How can a small protein hold on to a surface that mixes exposed backbone, greasy side chains and charged groups? Hydrogen bonds need precise geometry, nonpolar groups need a close fit, and a buried charge needs a partner. That is the problem on this face of a Corynebacterium N-acetyltransferase, where a strand edge lies beside helices and loops.

The target sequence: MTMLIRLALASDAPALARIRNWAAEESTALFDNTPVTVANRTRWLAEEPVVFVADVDGEVIGYASYGPFRVLTGYRHTVENSVYVLPGNQGAGIGTGLLQTLIAHAEANPDVHRMVVWIESTNEASLALHRRHGFEEKGRLTEVGYKCGRWLDVTILERAC

The starting minibinder, 63 residues long: MSKIKIFESKEDLKEQYEIALKEVKEIYELYKENKGKEKEKEIKELLEAAMKRAKFILELIKR

This is the structural model for those sequences.
């Protein structure tokens, strides 16, 4: 098995849509129930986002990205990250590779000062992953999400870049 | 860690850029074949995305 972590290409739009739609429809990893089309992800890629994919033997099974934390200009040096890995791919270090690469890119980017992540509070794997990579918990928002028939807390973590 | 290739050097980025340019060329041919047809708009958006991705990688190489 060979895992390649590389920048996303336009041809990755179907995989990016599939992974995001899994996160939206079958998990609490994303608090958005609305699926996106391949065309939506194609247009997103044209906006020049920072997106890395995990390409395992020619199949994209995960991605990591960062973008603006908030739209107001005072926040322009803070980014928010997301990391998604499809089920059945745990234990191969995919999430670690994606997050490490994303952080390294952010650290090399002179426009980025801090990175923030919002993680559903029962997602122990994602919390552990981020803590291992220098993120510190800064807060917990109680029942701010509703999904899968239940109210969900969000844990907020951040790190310097 | 030994099984993970992470593109960090200018040489790695140049390889990614070459792949991105090949993709632009392939999509451009597909766009020409589909002008005036049902999929023209979709392929044009894909071409724009491919061109923007290649540009994004090129700008990283120039840093």
């Amino acid at each position: 098995m060979t895992m390649l972590i590389r920048l996303a290409l336009a041809s990755d739009a179907p995989a990016l849509a599939r992974i995001r739609n899994w996160a939206a429809e079958e998990s609490t990893a994303l608090f958005d129930n609305t699926p996106v089309t391949v065309a939506n992800r194609t247009r997103w890629l044209a906006e020049e986002p920072v997106v890395f994919v995990a390409d395992v033997d020619g199949e994209v099974i995960g991605y990591a990205s960062y973008g603006p934390f908030r739209v107001l200009t005072g926040y322009r040096h803070t980014v928010e990250n997301s990391v998604y890995v499809l089920p059945g791919n745990q234990g191969a270090g995919i999430g670690t590779g994606l997050l490490q690469t994303l952080i390294a890119h952010a650290e090399a980017n002179p426009d980025v000062h801090r990175m923030v992540v919002w993680i559903e509070s029962t997602n122990e794997a994602s919390l552990a992953l981020h803590r291992r990579h220098g993120f510190e918990e800064k807060g917990r928002l109680t029942e701010v999400g509703y999904k899968c028939g239940r109210w969900l807390d969000v844990t907020i973590l951040e790190r310097a870049c | 860690m030994s099984k993970i290739k992470i593109f960090e050097s200018k040489e790695d980025l140049k390889e990614q850029y070459e792949i991105a340019l090949k993709e632009v060329k392939e999509i451009y041919e597909l766009y020409k074949e589909n002008k005036g047809k049902e999929k023209e708009k979709e392929i044009k958006e894909l071409l724009e995305a491919a061109m923007k991705r290649a540009k994004f990688i090129l700008e990283l190489i120039k840093r």

Every structure and every effect on binding described here comes from computation, not experiment. The binder meets the target with a short strand and two helices. Each candidate changes the running best, which is initially the starting design.

## Charges on the second helix

What happens when the binder takes E to N at position 45, K to Q at position 52 and K to S at position 55? It is predicted to bind far worse. Binder E45 and K55 form salt bridges with target R43 and E48, while K52 rests against target A46 and E48. The neutral replacements cannot form salt bridges, and the model finds no reliable placement.

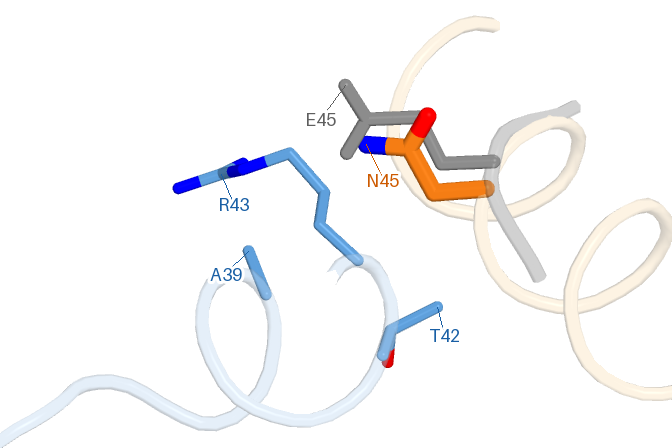
E to N at position 45, laid onto the earlier pose near target T42 and R43, with the old side chain gray, the new one orange and the target blue. Only one of the repeated predictions is pictured each time, with dashes for its possible hydrogen bonds; the description keeps to bonds found in a majority of the models.

## Methionines in the strand

How about K to M at position 3, K to M at position 5 and A to L at position 49? Predicted binding is far worse. Both strand positions lose their backbone hydrogen bonds to the target's M3–I5 edge. Binder L49 adds target A10 and L45 to the alanine's contacts, but the salt bridge to target R43 disappears. The extra packing apparently cannot repay these losses.

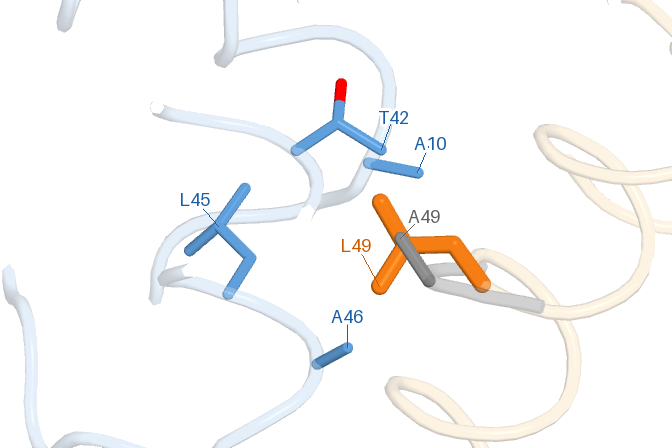
A to L at position 49, with target A10, T42, L45 and A46.

## Strand and both helices

What follows from K to Y at position 3, A to R at position 20 and K to L at position 55? The candidate is predicted to bind far worse, with no dependable pose. Binder K3 pairs with target M3, and A20 only grazes target L9. Leucine gives up K55's salt bridge, and the long arginine may lack room.

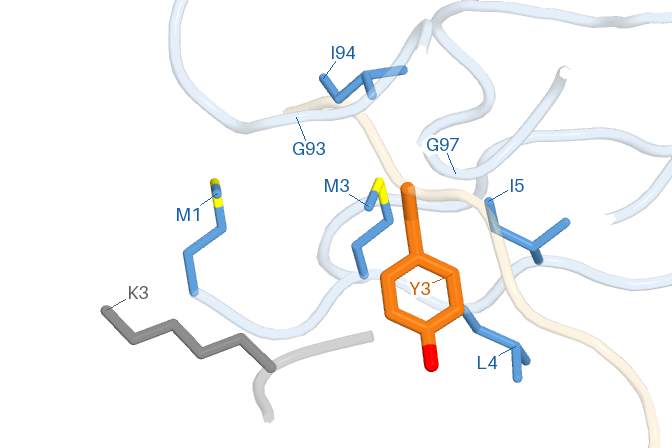
K to Y at position 3, overlaid on the earlier pose near target M3, L4 and I5.

## Two tyrosines

Does the binder gain from E to Y at position 23, E to I at position 45 and L to Y at position 46? No, it is predicted to bind far worse, and its placement becomes uncertain. Binder E23 hydrogen-bonds to target A10 and S11, a pattern tyrosine may not reproduce. The E45 salt bridge is also removed, and a ring replaces L46 against target A10 and T42.

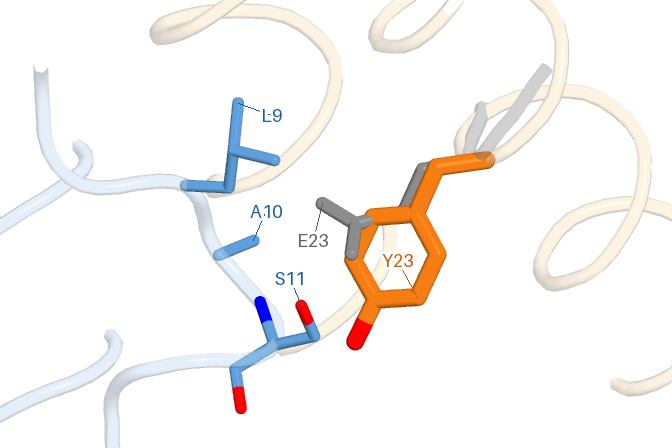
E to Y at position 23, overlaid on the earlier pose near target L9, A10 and S11.

## Smaller side chains

What comes of F to V at position 7, I to V at position 27 and R to A at position 53? This candidate is predicted to bind better and becomes the running best, carrying all three forward. Binder F7 hardly reaches target I5, whereas V7 forms a backbone hydrogen bond with it and lies against target R6. A53 keeps contact with target L9 but surrenders the arginine's hydrogen bonds, and position 27 makes no steady contact. Less bulk may let the binder settle and extend its strand pairing.

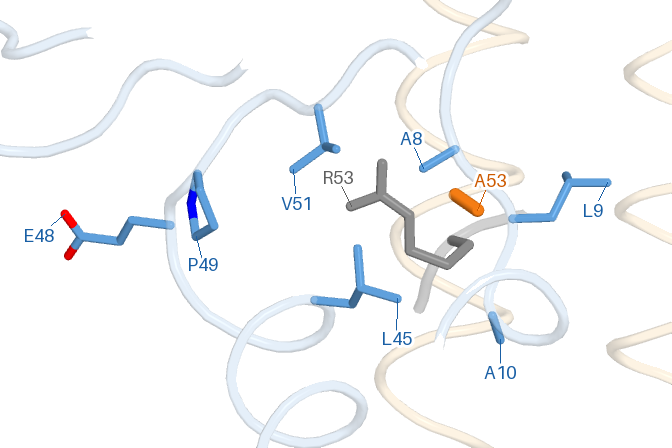
R to A at position 53, with target A8, L9, L45 and P49.

## Rings on the second helix

And L to F at position 46, K to Y at position 52 and L to I at position 60? Binding is predicted to be far worse, without a trustworthy pose. Binder L46 touches target T42, and L60 touches target L7 and H105. Binder K52 donates hydrogen bonds to the backbone of target L45, E47 and P49, which tyrosine's single hydroxyl is unlikely to match.

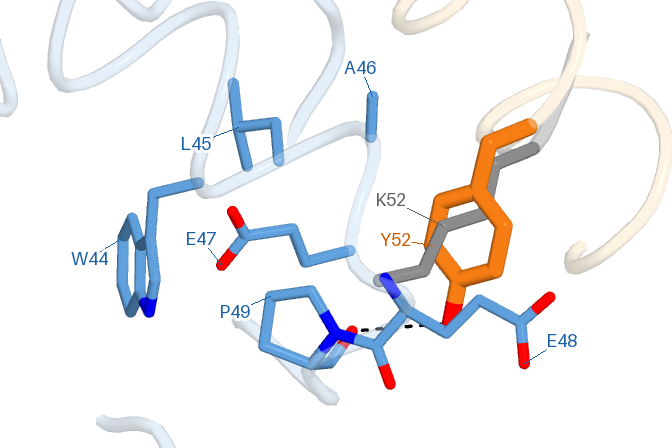
K to Y at position 52, with target L45, A46, E47 and P49.

## Two isoleucines and an alanine

How does the binder fare with I to Q at position 4, A to L at position 50 and I to L at position 57? Far worse, by prediction, and the model cannot place it securely. Binder I4 sits against target M3, I5 and G93, a greasy patch that probably suits glutamine poorly. Binder I57 meets target L7, while A50 just brushes target A10, where leucine may crowd.

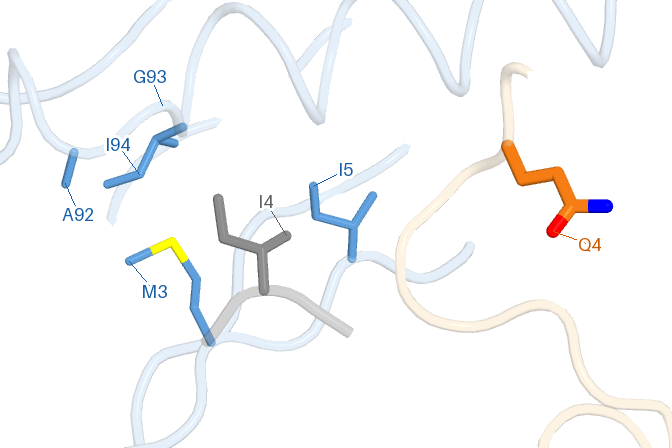
I to Q at position 4, overlaid on the earlier pose near target M3, I5 and G93.

## Serine, methionine and tyrosine

What about E to S at position 23, A to M at position 49 and F to Y at position 56? Predicted binding is far worse, with no clear pose. Serine may be too short for E23's bonds to target S11. Methionine adds bulk where binder A49 already meets target A10, L45 and A46, and tyrosine adds a hydroxyl to the ring touching target V50.

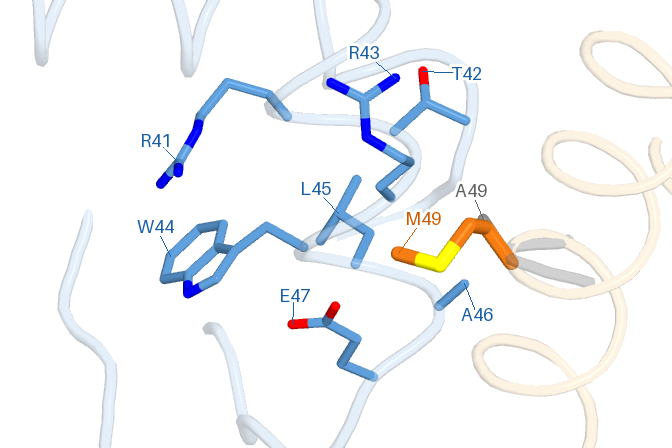
A to M at position 49, overlaid on the earlier pose near target T42, L45 and A46.

## Along the first helix

Do Q to N at position 16, I to A at position 19 and E to Q at position 23 help? Together they are predicted to bind far worse, leaving the pose unresolved. Binder Q16 and I19 only skim target R6 and L9. Glutamine keeps E23's size but trades an accepting oxygen for a donor, which may upset the bonds to target S11.

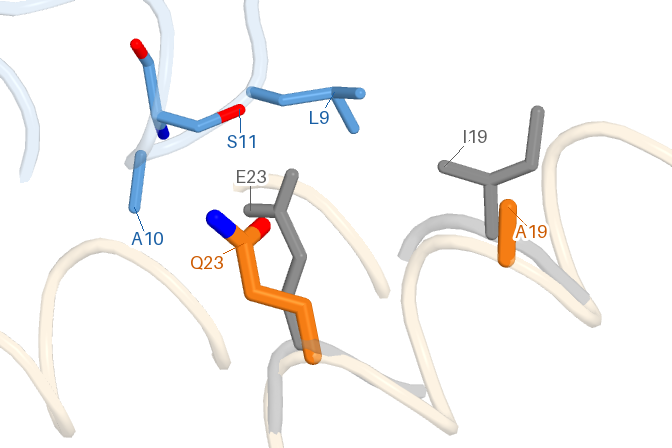
E to Q at position 23 and I to A at position 19, overlaid on the earlier pose near target L9, A10 and S11.

## Nonpolar swaps

What do I to L at position 4, I to W at position 19 and A to Y at position 50 achieve? A far worse predicted binder, with no convincing placement. Leucine reshapes the contact with target M3, I5 and G93. The two rings replace residues that lightly touch target L9 and A10, and light contact need not mean spare room.

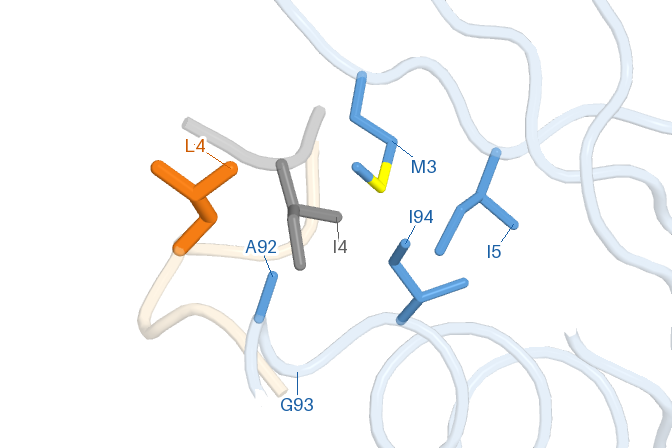
I to L at position 4, overlaid on the earlier pose near target M3, I5 and G93.

## Like for like

What results from V to A at position 7, K to R at position 52 and L to M at position 60? Predicted binding stays about the same, so none is kept. Binder A7 preserves the bond to target I5, and M60 still meets target L7 and H105. Binder R52 bonds to the backbone of target L45, E48 and P49, much as lysine does with L45, E47 and P49.

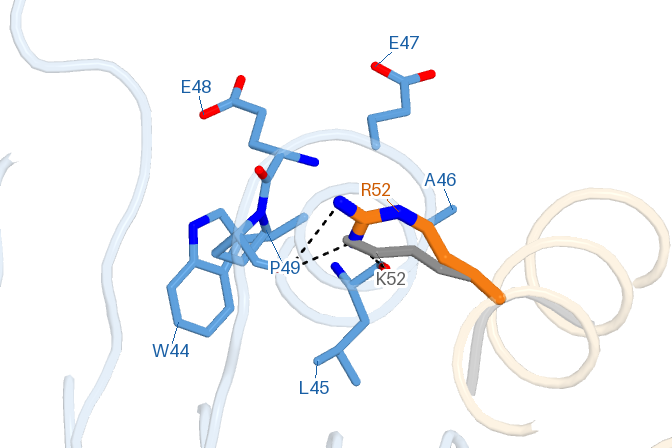
K to R at position 52, with target L45, E47, E48 and P49.

## Added glutamates

How do Q to E at position 16, A to L at position 50 and R to E at position 63 turn out? The binder is predicted to bind far worse and has no settled pose. The old residues only graze target R6, A10 and A108, so lost contacts explain little. Enlarging binder A50 is again a suspect.

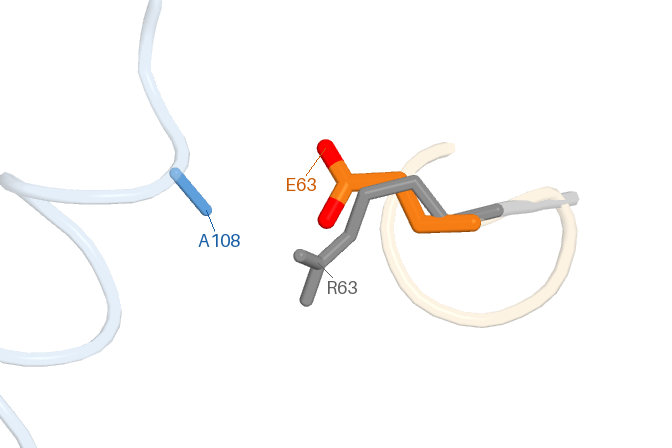
R to E at position 63, overlaid on the earlier pose near target A108.

## Across both helices

What of E to V at position 23, A to K at position 53 and F to M at position 56? The prediction is far worse binding, with the pose in doubt. Valine's side chain cannot hydrogen-bond to target S11. Lysine brings bulk and charge where binder A53 meets target L9, and methionine replaces the ring against target V50.

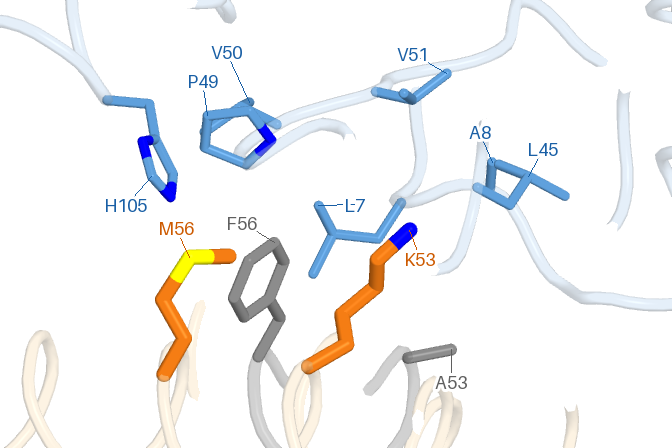
A to K at position 53 and F to M at position 56, with target L7, A8, P49 and V50.

## A loop and a helix end

Does V to L at position 7, with L to I at position 58 and E to K at position 59, make a difference? Yes, predicted binding is far worse. Binder L7 keeps valine's contacts with target I5 and R6, and the other two positions have no steady contact. Target L7 merely exchanges binder L60 for F56. The contacts do not explain the drop.

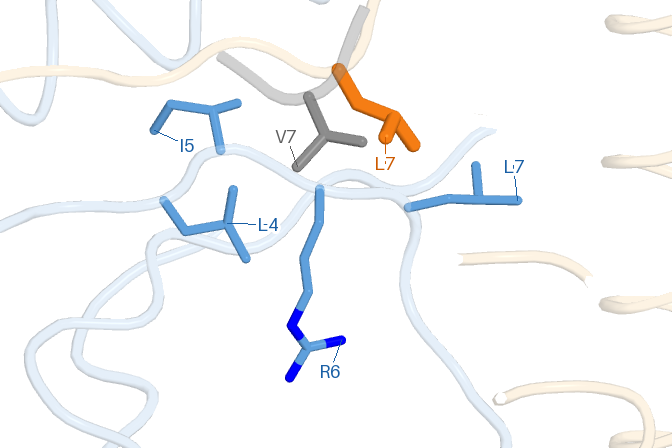
V to L at position 7, with target L4, I5, R6 and L7.

## Leucine in other company

What if V to L at position 7 comes instead with S to E at position 2 and L to E at position 21? Again the binder is predicted to bind far worse, though its contacts are essentially unchanged. The shared leucine is a suspect, but charging position 21, which has no steady target contact, could also disturb the binder's own fold.

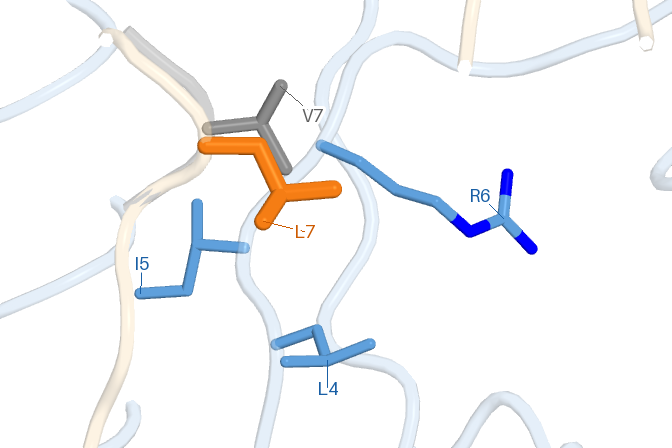
V to L at position 7, with target L4, I5 and R6.

## Leucine, isoleucine and arginine

Where do Q to L at position 16, E to I at position 45 and K to R at position 52 lead? To better predicted binding, and all three enter the running best. Binder L16 lies against target R6 and L9, where glutamine scarcely reaches R6. Binder I45 trades the salt bridge for nonpolar contact with target T42 and R43. Binder R52 bonds to the backbone of target L45, E47, E48 and P49. These gains seem to outweigh losses that include binder K3's strand bond. Since R52 appears earlier without a net gain, and I45 in a losing candidate, context probably matters.

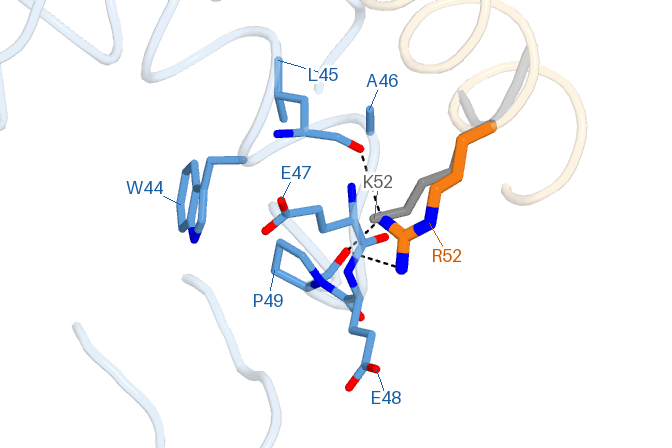
K to R at position 52, with target L45, E47, E48 and P49.

## Proline in the second helix

What is the effect of I to V at position 45, A to P at position 53 and R to A at position 63? The candidate is predicted to bind worse. Binder V45 retains target T42 and R43, and P53 sits closer to target A8 and L9. However, position 63 loses its faint contacts, and binder L60 leaves target L7. Proline may distort the helix.

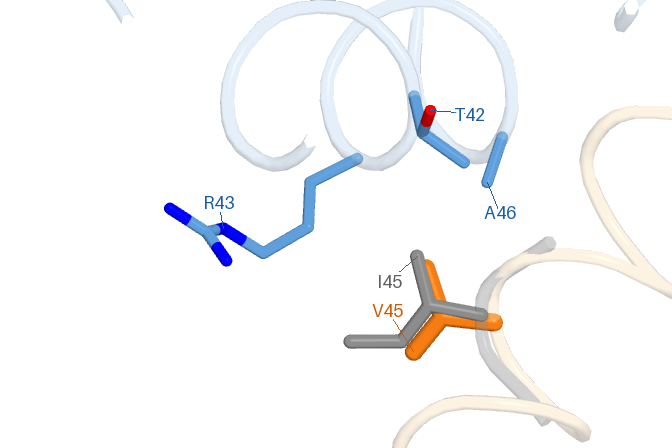
I to V at position 45, with target T42, R43 and A46.

## Proline in the first helix

How do V to F at position 7, A to P at position 20 and E to R at position 23 work together? Predicted binding is far worse, and no pose is reliable. Phenylalanine returns to the position that now pairs with target I5, and proline may bend the helix near target L9. Arginine puts hydrogen-bond donors where binder E23 offers acceptors to target S11.

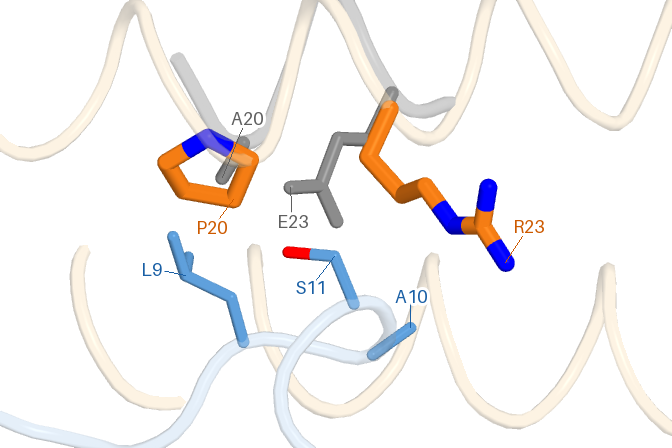
E to R at position 23 and A to P at position 20, overlaid on the earlier pose near target L9, A10 and S11.

## Reshaping greasy contacts

What happens with I to V at position 19, F to L at position 56 and L to M at position 60? The binder is predicted to bind better, and all three are kept. Binder V19, like isoleucine, only brushes target L9. Binder L56 gives up the ring's packing against target L7 and V50, while M60 adds target F52 to L7 and H105. M60 gains no such contact earlier beside F56, so the smaller neighbor may let it reach further.

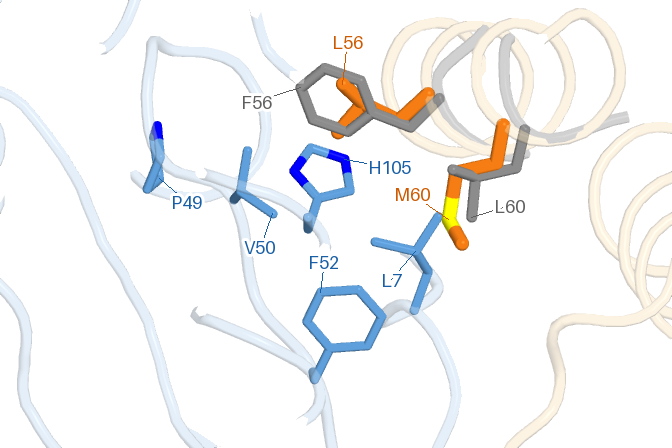
L to M at position 60 and F to L at position 56, with target L7, P49, V50, F52 and H105.

## What this target wants

That last candidate is the overall best, predicted to bind far better than the start and with a confidently modelled interface.

Its sequence: MSKIKIVESKEDLKELYEVALKEVKEVYELYKENKGKEKEKEIKILLEAAMRAAKLILEMIKR

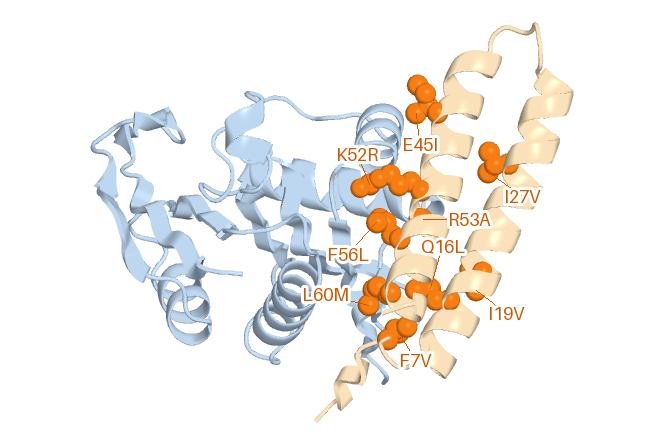
The final complex, with the target pale blue, the binder pale orange and side chains that differ from the start as orange spheres.

Because the changes come in groups, these preferences are inferences. The predictions favor backbone pairing between binder positions 3, 5 and 7 and target M3 and I5, with I4 against the greasy strand edge and a small residue, valine or alanine, at 7. They favor E23 bonding to target S11, and arginine or lysine at 52 donating to the backbone from target L45 to P49.

Around these anchors, they favor fitted nonpolar side chains on the binder: L16 against target R6 and L9, I45 and L46 near T42, I57 against L7, and M60, with L56 beside it, reaching L7, F52 and H105. The salt bridge to target R43 appears dispensable.

The predictions disfavor replacing binder E23 or I4, enlarging the alanines at 20, 49, 50 and 53, putting rings at 46 or 52, and placing proline within either helix.